# Fitting a minibinder to a face of strands and loops

This site on a pyridoxamine 5'-phosphate oxidase family protein from Paracoccaceae mixes greasy side chains with arginine, lysine and glutamine. A binder has to cover the nonpolar patches without stripping water from polar groups and leaving them unpartnered. Every statement about binding here comes from computed structures, with nothing measured.

Target sequence: MRVTEELAAFVSGPVLMTIGTRDAANRPMIARGTGGRAWDDRGGISLAISGWLWPETVANLRANGMISATFVRPDTYEAFQLKGRARLRDPEPSEREAGGRYVREAAAMLNRLEIPLALIACWLTDRDLVIADFTVDRVFEQTPGPRAGRVVA

Starting binder, 79 residues: MSDIEKLERRLEYLKEARERRPDDDPLNPIIDSLIRFGERAIEKLKRAVENGDDPDDAVQYAAQAAAAVLGTAIPLPRR

Each round makes one swap in the best design so far.

## The first two helices

Problem 1. Binder Asp3, in helix 1, rests against target Met29 and hydrogen-bonds to the backbone of target Ile30. What does D3M do?

Solution. It is predicted to strengthen binding and is kept. Met3 lies across target Pro28, Met29 and Ile30. This nonpolar contact probably outweighs losing the hydrogen bond and the packing by binder Leu7 and Ala73.

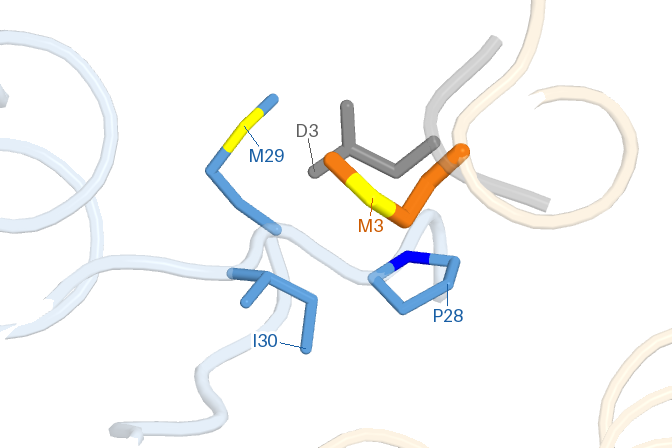
D3M is shown with the old side chain gray, the new one orange, and target Pro28, Met29 and Ile30 blue. Each close-up shows one of several predicted models, with close polar atoms joined by dashes; the text follows the consensus of the predictions, so the two can differ.

Problem 2. Binder Val49, in helix 2, only grazes target Asn26 and Pro28. How does V49E fare?

Solution. The modelled interaction gets much weaker, and no reliable complex emerges. Such light contacts do not explain so large a loss.

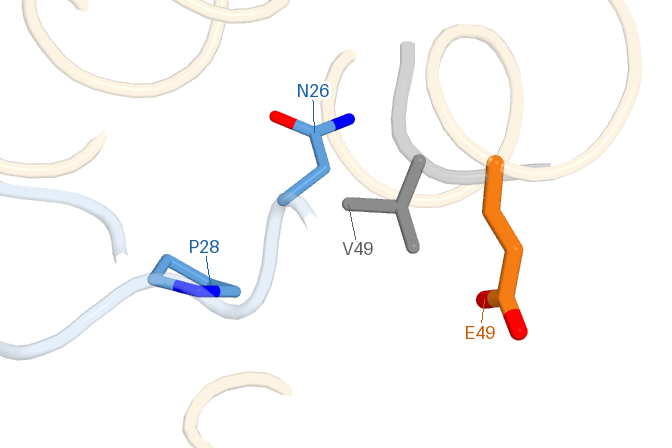
V49E is overlaid on the earlier pose, beside target Asn26 and Pro28.

## Along the third helix

Problem 3. Binder Tyr61 has no consistent contact with the target. What follows from Y61D?

Solution. The swap is predicted to be severely damaging, leaving the binder's placement uncertain. The cause may be internal, since aspartate is a poor helix former and cannot replace a ring's packing.

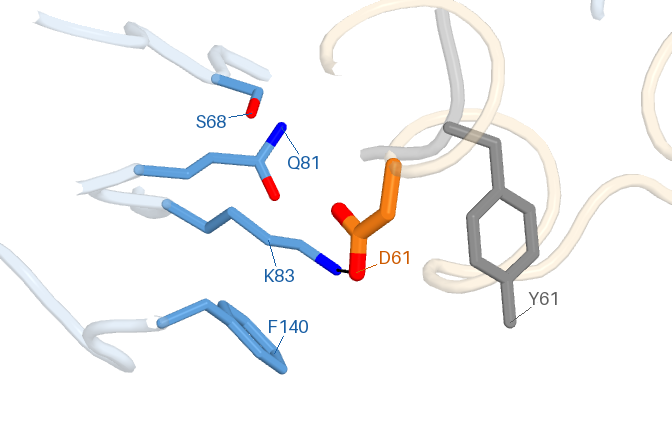
Y61D is shown with target Ser68, Gln81, Lys83 and Phe140.

Problem 4. Binder Val59 sits on the target's strands, at Gly20 to Arg22 and Met66 to Ser68. What about V59E?

Solution. This variant is predicted to bind far more weakly and finds no dependable position. Burying a carboxylate in this snug spot is probably too costly, even near target Arg22.

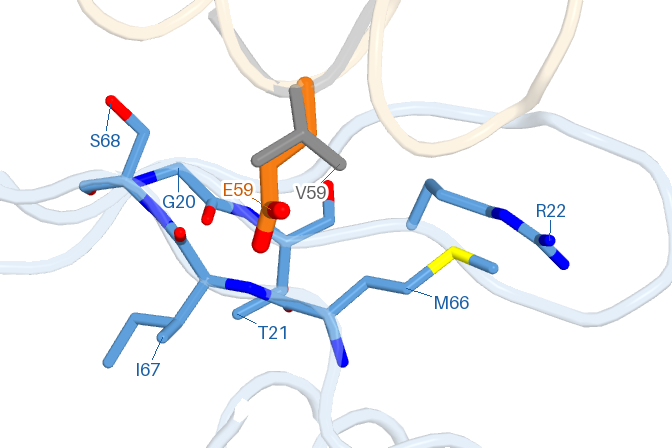
V59E is overlaid on the earlier pose, with target Gly20 to Arg22 and Met66 to Ser68.

Problem 5. Binder Asp56 touches target Met66 and Lys83. What is the effect of D56S?

Solution. It is predicted to weaken binding greatly. No trustworthy structure results, but a negative charge plausibly suits the surroundings of target Lys83, and serine has none.

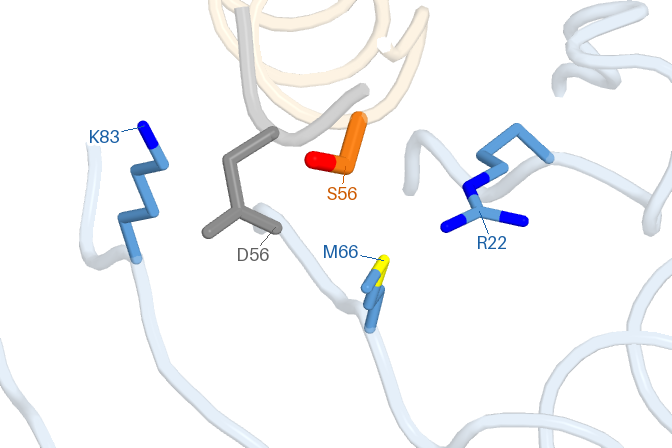
D56S is overlaid on the earlier pose, near target Arg22, Met66 and Lys83.

Problem 6. Binder Pro55, early in helix 3, leans on target Arg22. How does P55A compare?

Solution. The modelled interaction gets far weaker, with no well-defined docking. Proline's rigid ring may help set the start of the helix.

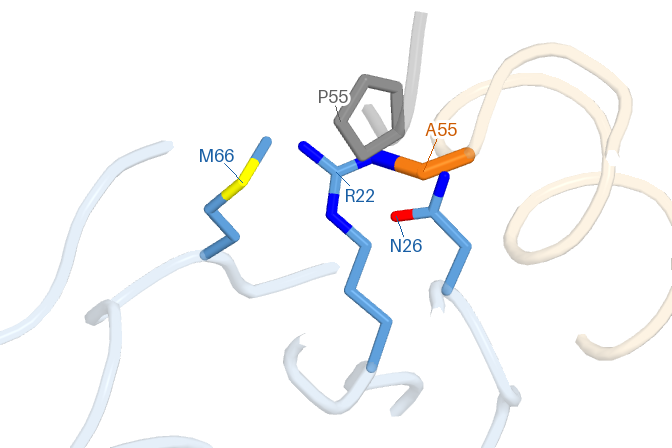
P55A appears with target Arg22, Asn26 and Met66.

## Where the third helix meets the tail

Problem 7. Binder Leu70 makes a backbone hydrogen bond with target Arg32. What happens with L70F?

Solution. It is predicted to be very damaging in this design, and the complex becomes uncertain. A backbone contact alone does not explain why.

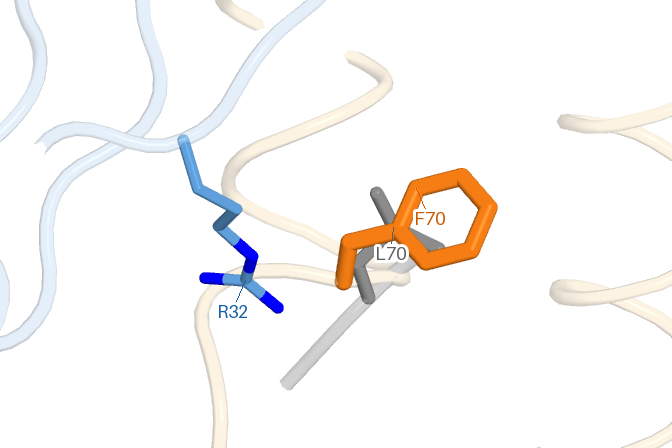
L70F appears beside target Arg32.

Problem 8. Binder Thr72, in the tail loop, brushes target Leu16, Arg32 and Trp123. What does T72E do?

Solution. The variant is predicted to bind much more weakly and cannot be placed reliably. Glutamate's length and charge may fit poorly among partly nonpolar neighbours.

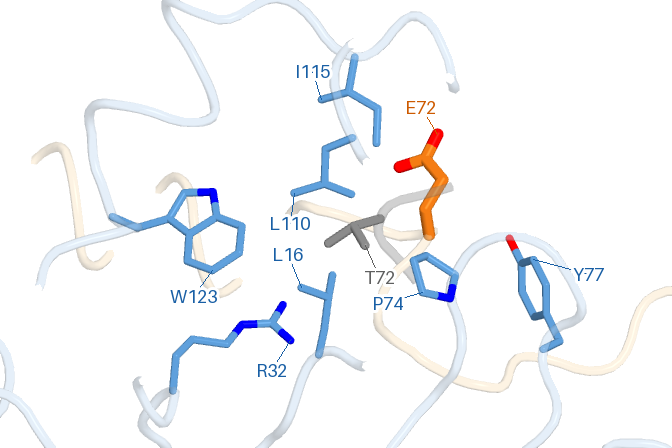
T72E is shown among target residues including Leu16, Arg32 and Trp123.

Problem 9. T72V replaces the same lightly touching threonine's hydroxyl with a methyl. What is the result?

Solution. This too is predicted to weaken binding sharply, with no settled pose. Valine keeps threonine's shape, so both swaps together suggest that the hydroxyl matters, perhaps by organizing the loop.

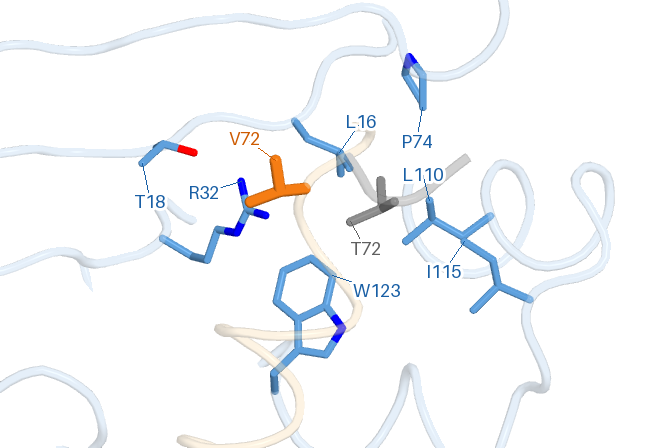
T72V is shown among target residues including Leu16, Thr18, Arg32 and Trp123.

## The helices facing the target's strands

Problem 10. Binder Ala67 contacts target Thr70. How does the larger side chain of A67F fare?

Solution. It is predicted to be advantageous and joins Met3 in the best design so far. Phe67 keeps target Thr70 and reaches target Val72, Ala79 and Gln142, while binder Leu7 regains target Ile30. The ring probably fills space that alanine leaves empty.

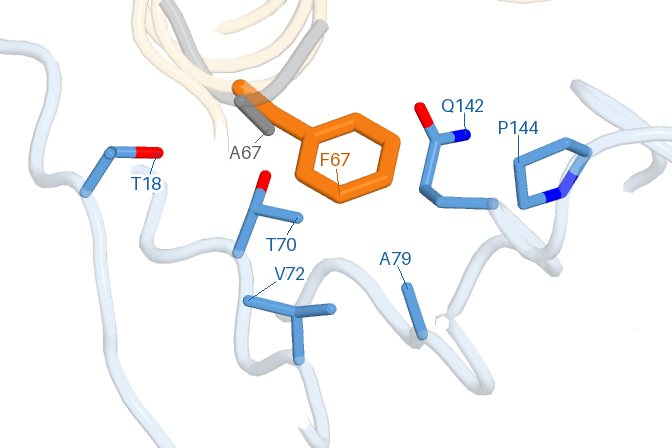
A67F appears with target residues including Thr70, Val72, Ala79 and Gln142.

Problem 11. With Phe67 in the binder, its Val49 still skims target Asn26 and Pro28. What does V49E do in this setting?

Solution. Again the modelled interaction gets much weaker, without a credible pose. The repeat suggests that valine supports the binder's own packing, though the contacts cannot confirm this.

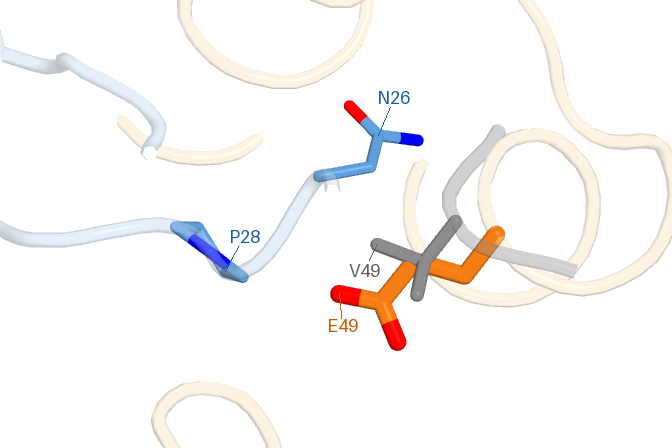
V49E is laid onto the earlier pose, next to target Asn26 and Pro28.

Problem 12. Binder Leu70 still has its backbone hydrogen bond with target Arg32. What follows from L70Y?

Solution. The variant is predicted to bind more tightly and is carried forward. Tyr70 lies against target Ile30, and binder Thr72 now makes a backbone bond with target Arg32. Binder Leu34 and Phe67 gain target Tyr77, while binder Leu7 and Ala66 lose target Ile30 and Thr18, respectively. Given L70F, an aromatic ring alone is no explanation. The hydroxyl, the presence of Phe67, or both may make the difference.

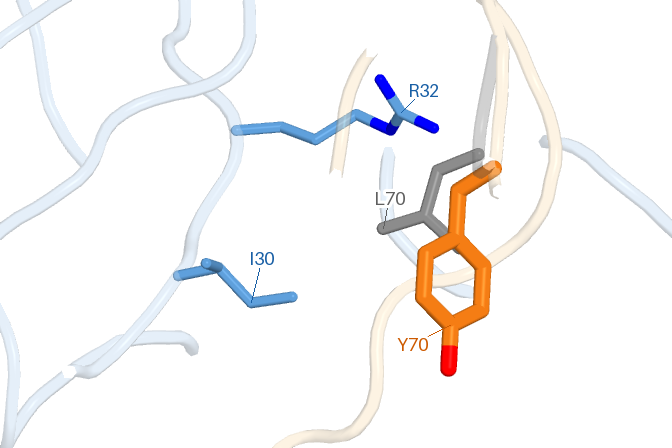
L70Y appears with target Ile30 and Arg32.

Problem 13. Binder Gln64 touches target Gln81 and Gln142, hydrogen-bonding to the former. How does Q64S compare?

Solution. The modelled interaction gets stronger, so the swap stays. Ser64 hydrogen-bonds to both glutamines, and target Lys83 gains a salt bridge with binder Asp57 and contact with binder Val59. The shorter side chain may let the helix seat more closely.

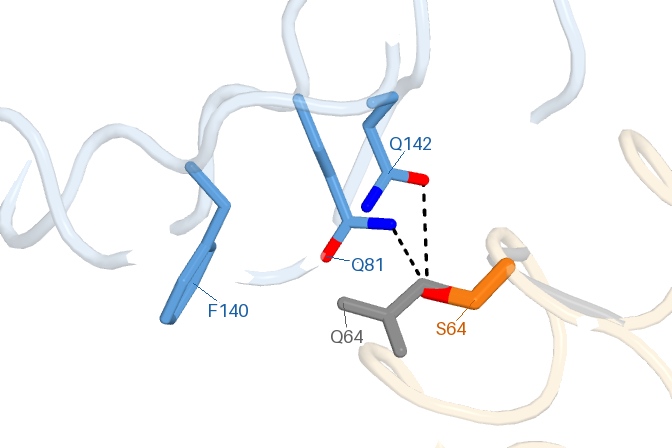
Q64S is shown with target Gln81, Phe140 and Gln142.

Problem 14. Binder Asp56 now forms a salt bridge with target Arg85. What does D56W do?

Solution. It is predicted to be highly damaging. Trp56 contacts target Arg22, Met66 to Ser68 and Lys83, but the salt bridge is gone and the binder shifts, costing its Leu34, Phe37 and Val59 some packing. As with D56S, losing the negative charge is a likely cause, here perhaps compounded by bulk.

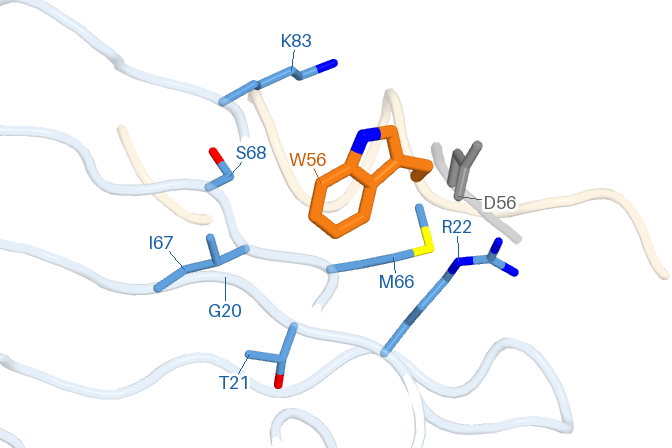
D56W is shown with the old binder laid onto the new pose, near target residues including Arg22, Met66 and Lys83.

## The tail and the middle of the interface

Problem 15. Binder Gly71, just past helix 3, has a backbone hydrogen bond with target Arg32. What about G71L?

Solution. It is predicted to weaken binding, so glycine stays. Leu71 meets target Val72 and Tyr77 instead, and binder Asp57 and Gln60 lose polar links to target Lys83 and Gln81, respectively. Glycine probably permits a turn that leucine strains.

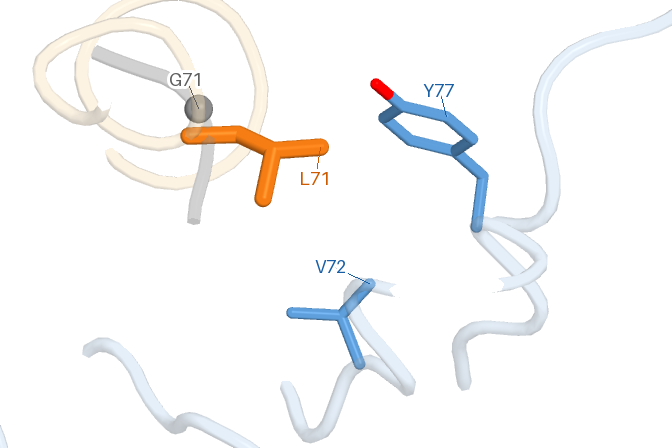
G71L appears beside target Val72 and Tyr77.

Problem 16. Binder Ala63 touches target Ser68 and makes a backbone hydrogen bond with target Thr18. How does A63L fare?

Solution. The variant is predicted to bind far more weakly. Leu63 reaches target Thr18 to Gly20, Ile30, Ser68 and Gln81, but the binder moves, and helix 2 loses contacts with target Tyr77, Pro144 and Ala148. Leucine seems to act as a wedge.

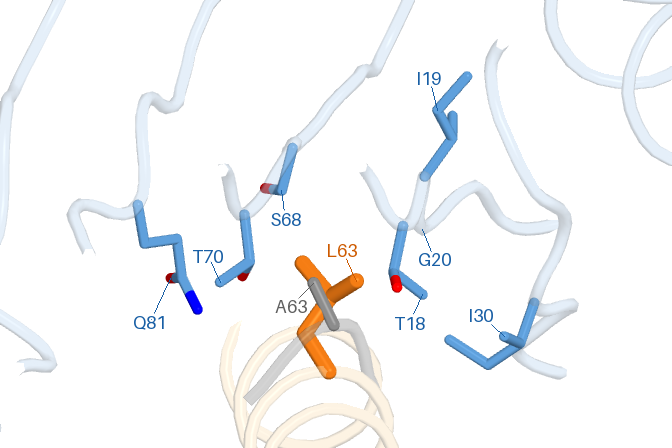
A63L is shown among target residues including Thr18, Ile30, Ser68 and Gln81.

Problem 17. Binder Ile74 has a backbone hydrogen bond with target Arg32. What is the effect of I74V?

Solution. It is predicted to be tolerated, with essentially no change, and the best design so far keeps isoleucine. Val74 retains the bond, suggesting that the extra carbon contributes little.

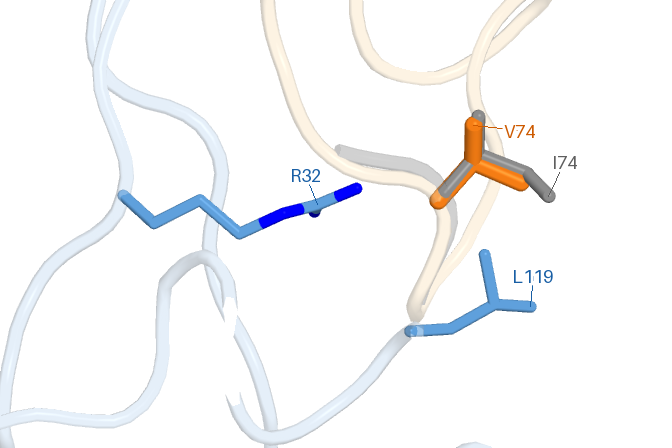
I74V appears with target Arg32 and Leu119.

## The whole interface

The best design overall carries D3M, Q64S, A67F and L70Y, and is predicted to bind far more tightly than the start.

Its sequence: MSMIEKLERRLEYLKEARERRPDDDPLNPIIDSLIRFGERAIEKLKRAVENGDDPDDAVQYAASAAFAVYGTAIPLPRR

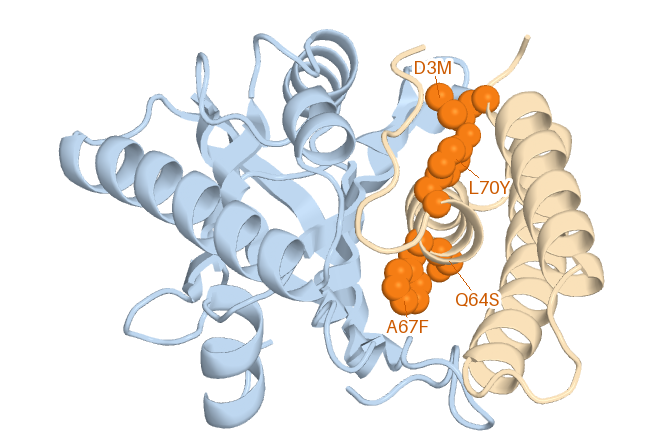
The final complex shows the target in pale blue and the binder in pale orange, with side chains that differ from the start as orange spheres.

The predictions favor a helix seated closely on the target's strands, with proline at binder position 55, nonpolar Val59, small Ala63 and short, polar Ser64. Acidic binder residues at 56 and 57 complement target Arg85 and Lys83. Larger side chains are favored at particular spots: binder Met3 over target Pro28 to Ile30, binder Phe67 by target Val72 and Ala79, and, at least alongside Phe67, binder Tyr70. The tail, linked to target Arg32 by backbone hydrogen bonds, does best with Gly71 and Thr72 and accepts isoleucine or valine at 74.

The predictions disfavor acidic residues at binder positions 49, 59, 61 and 72, loss of the charge at 56, and bulk at 63 or 71. Extra local contacts appear to help only when the rest of the binder stays seated.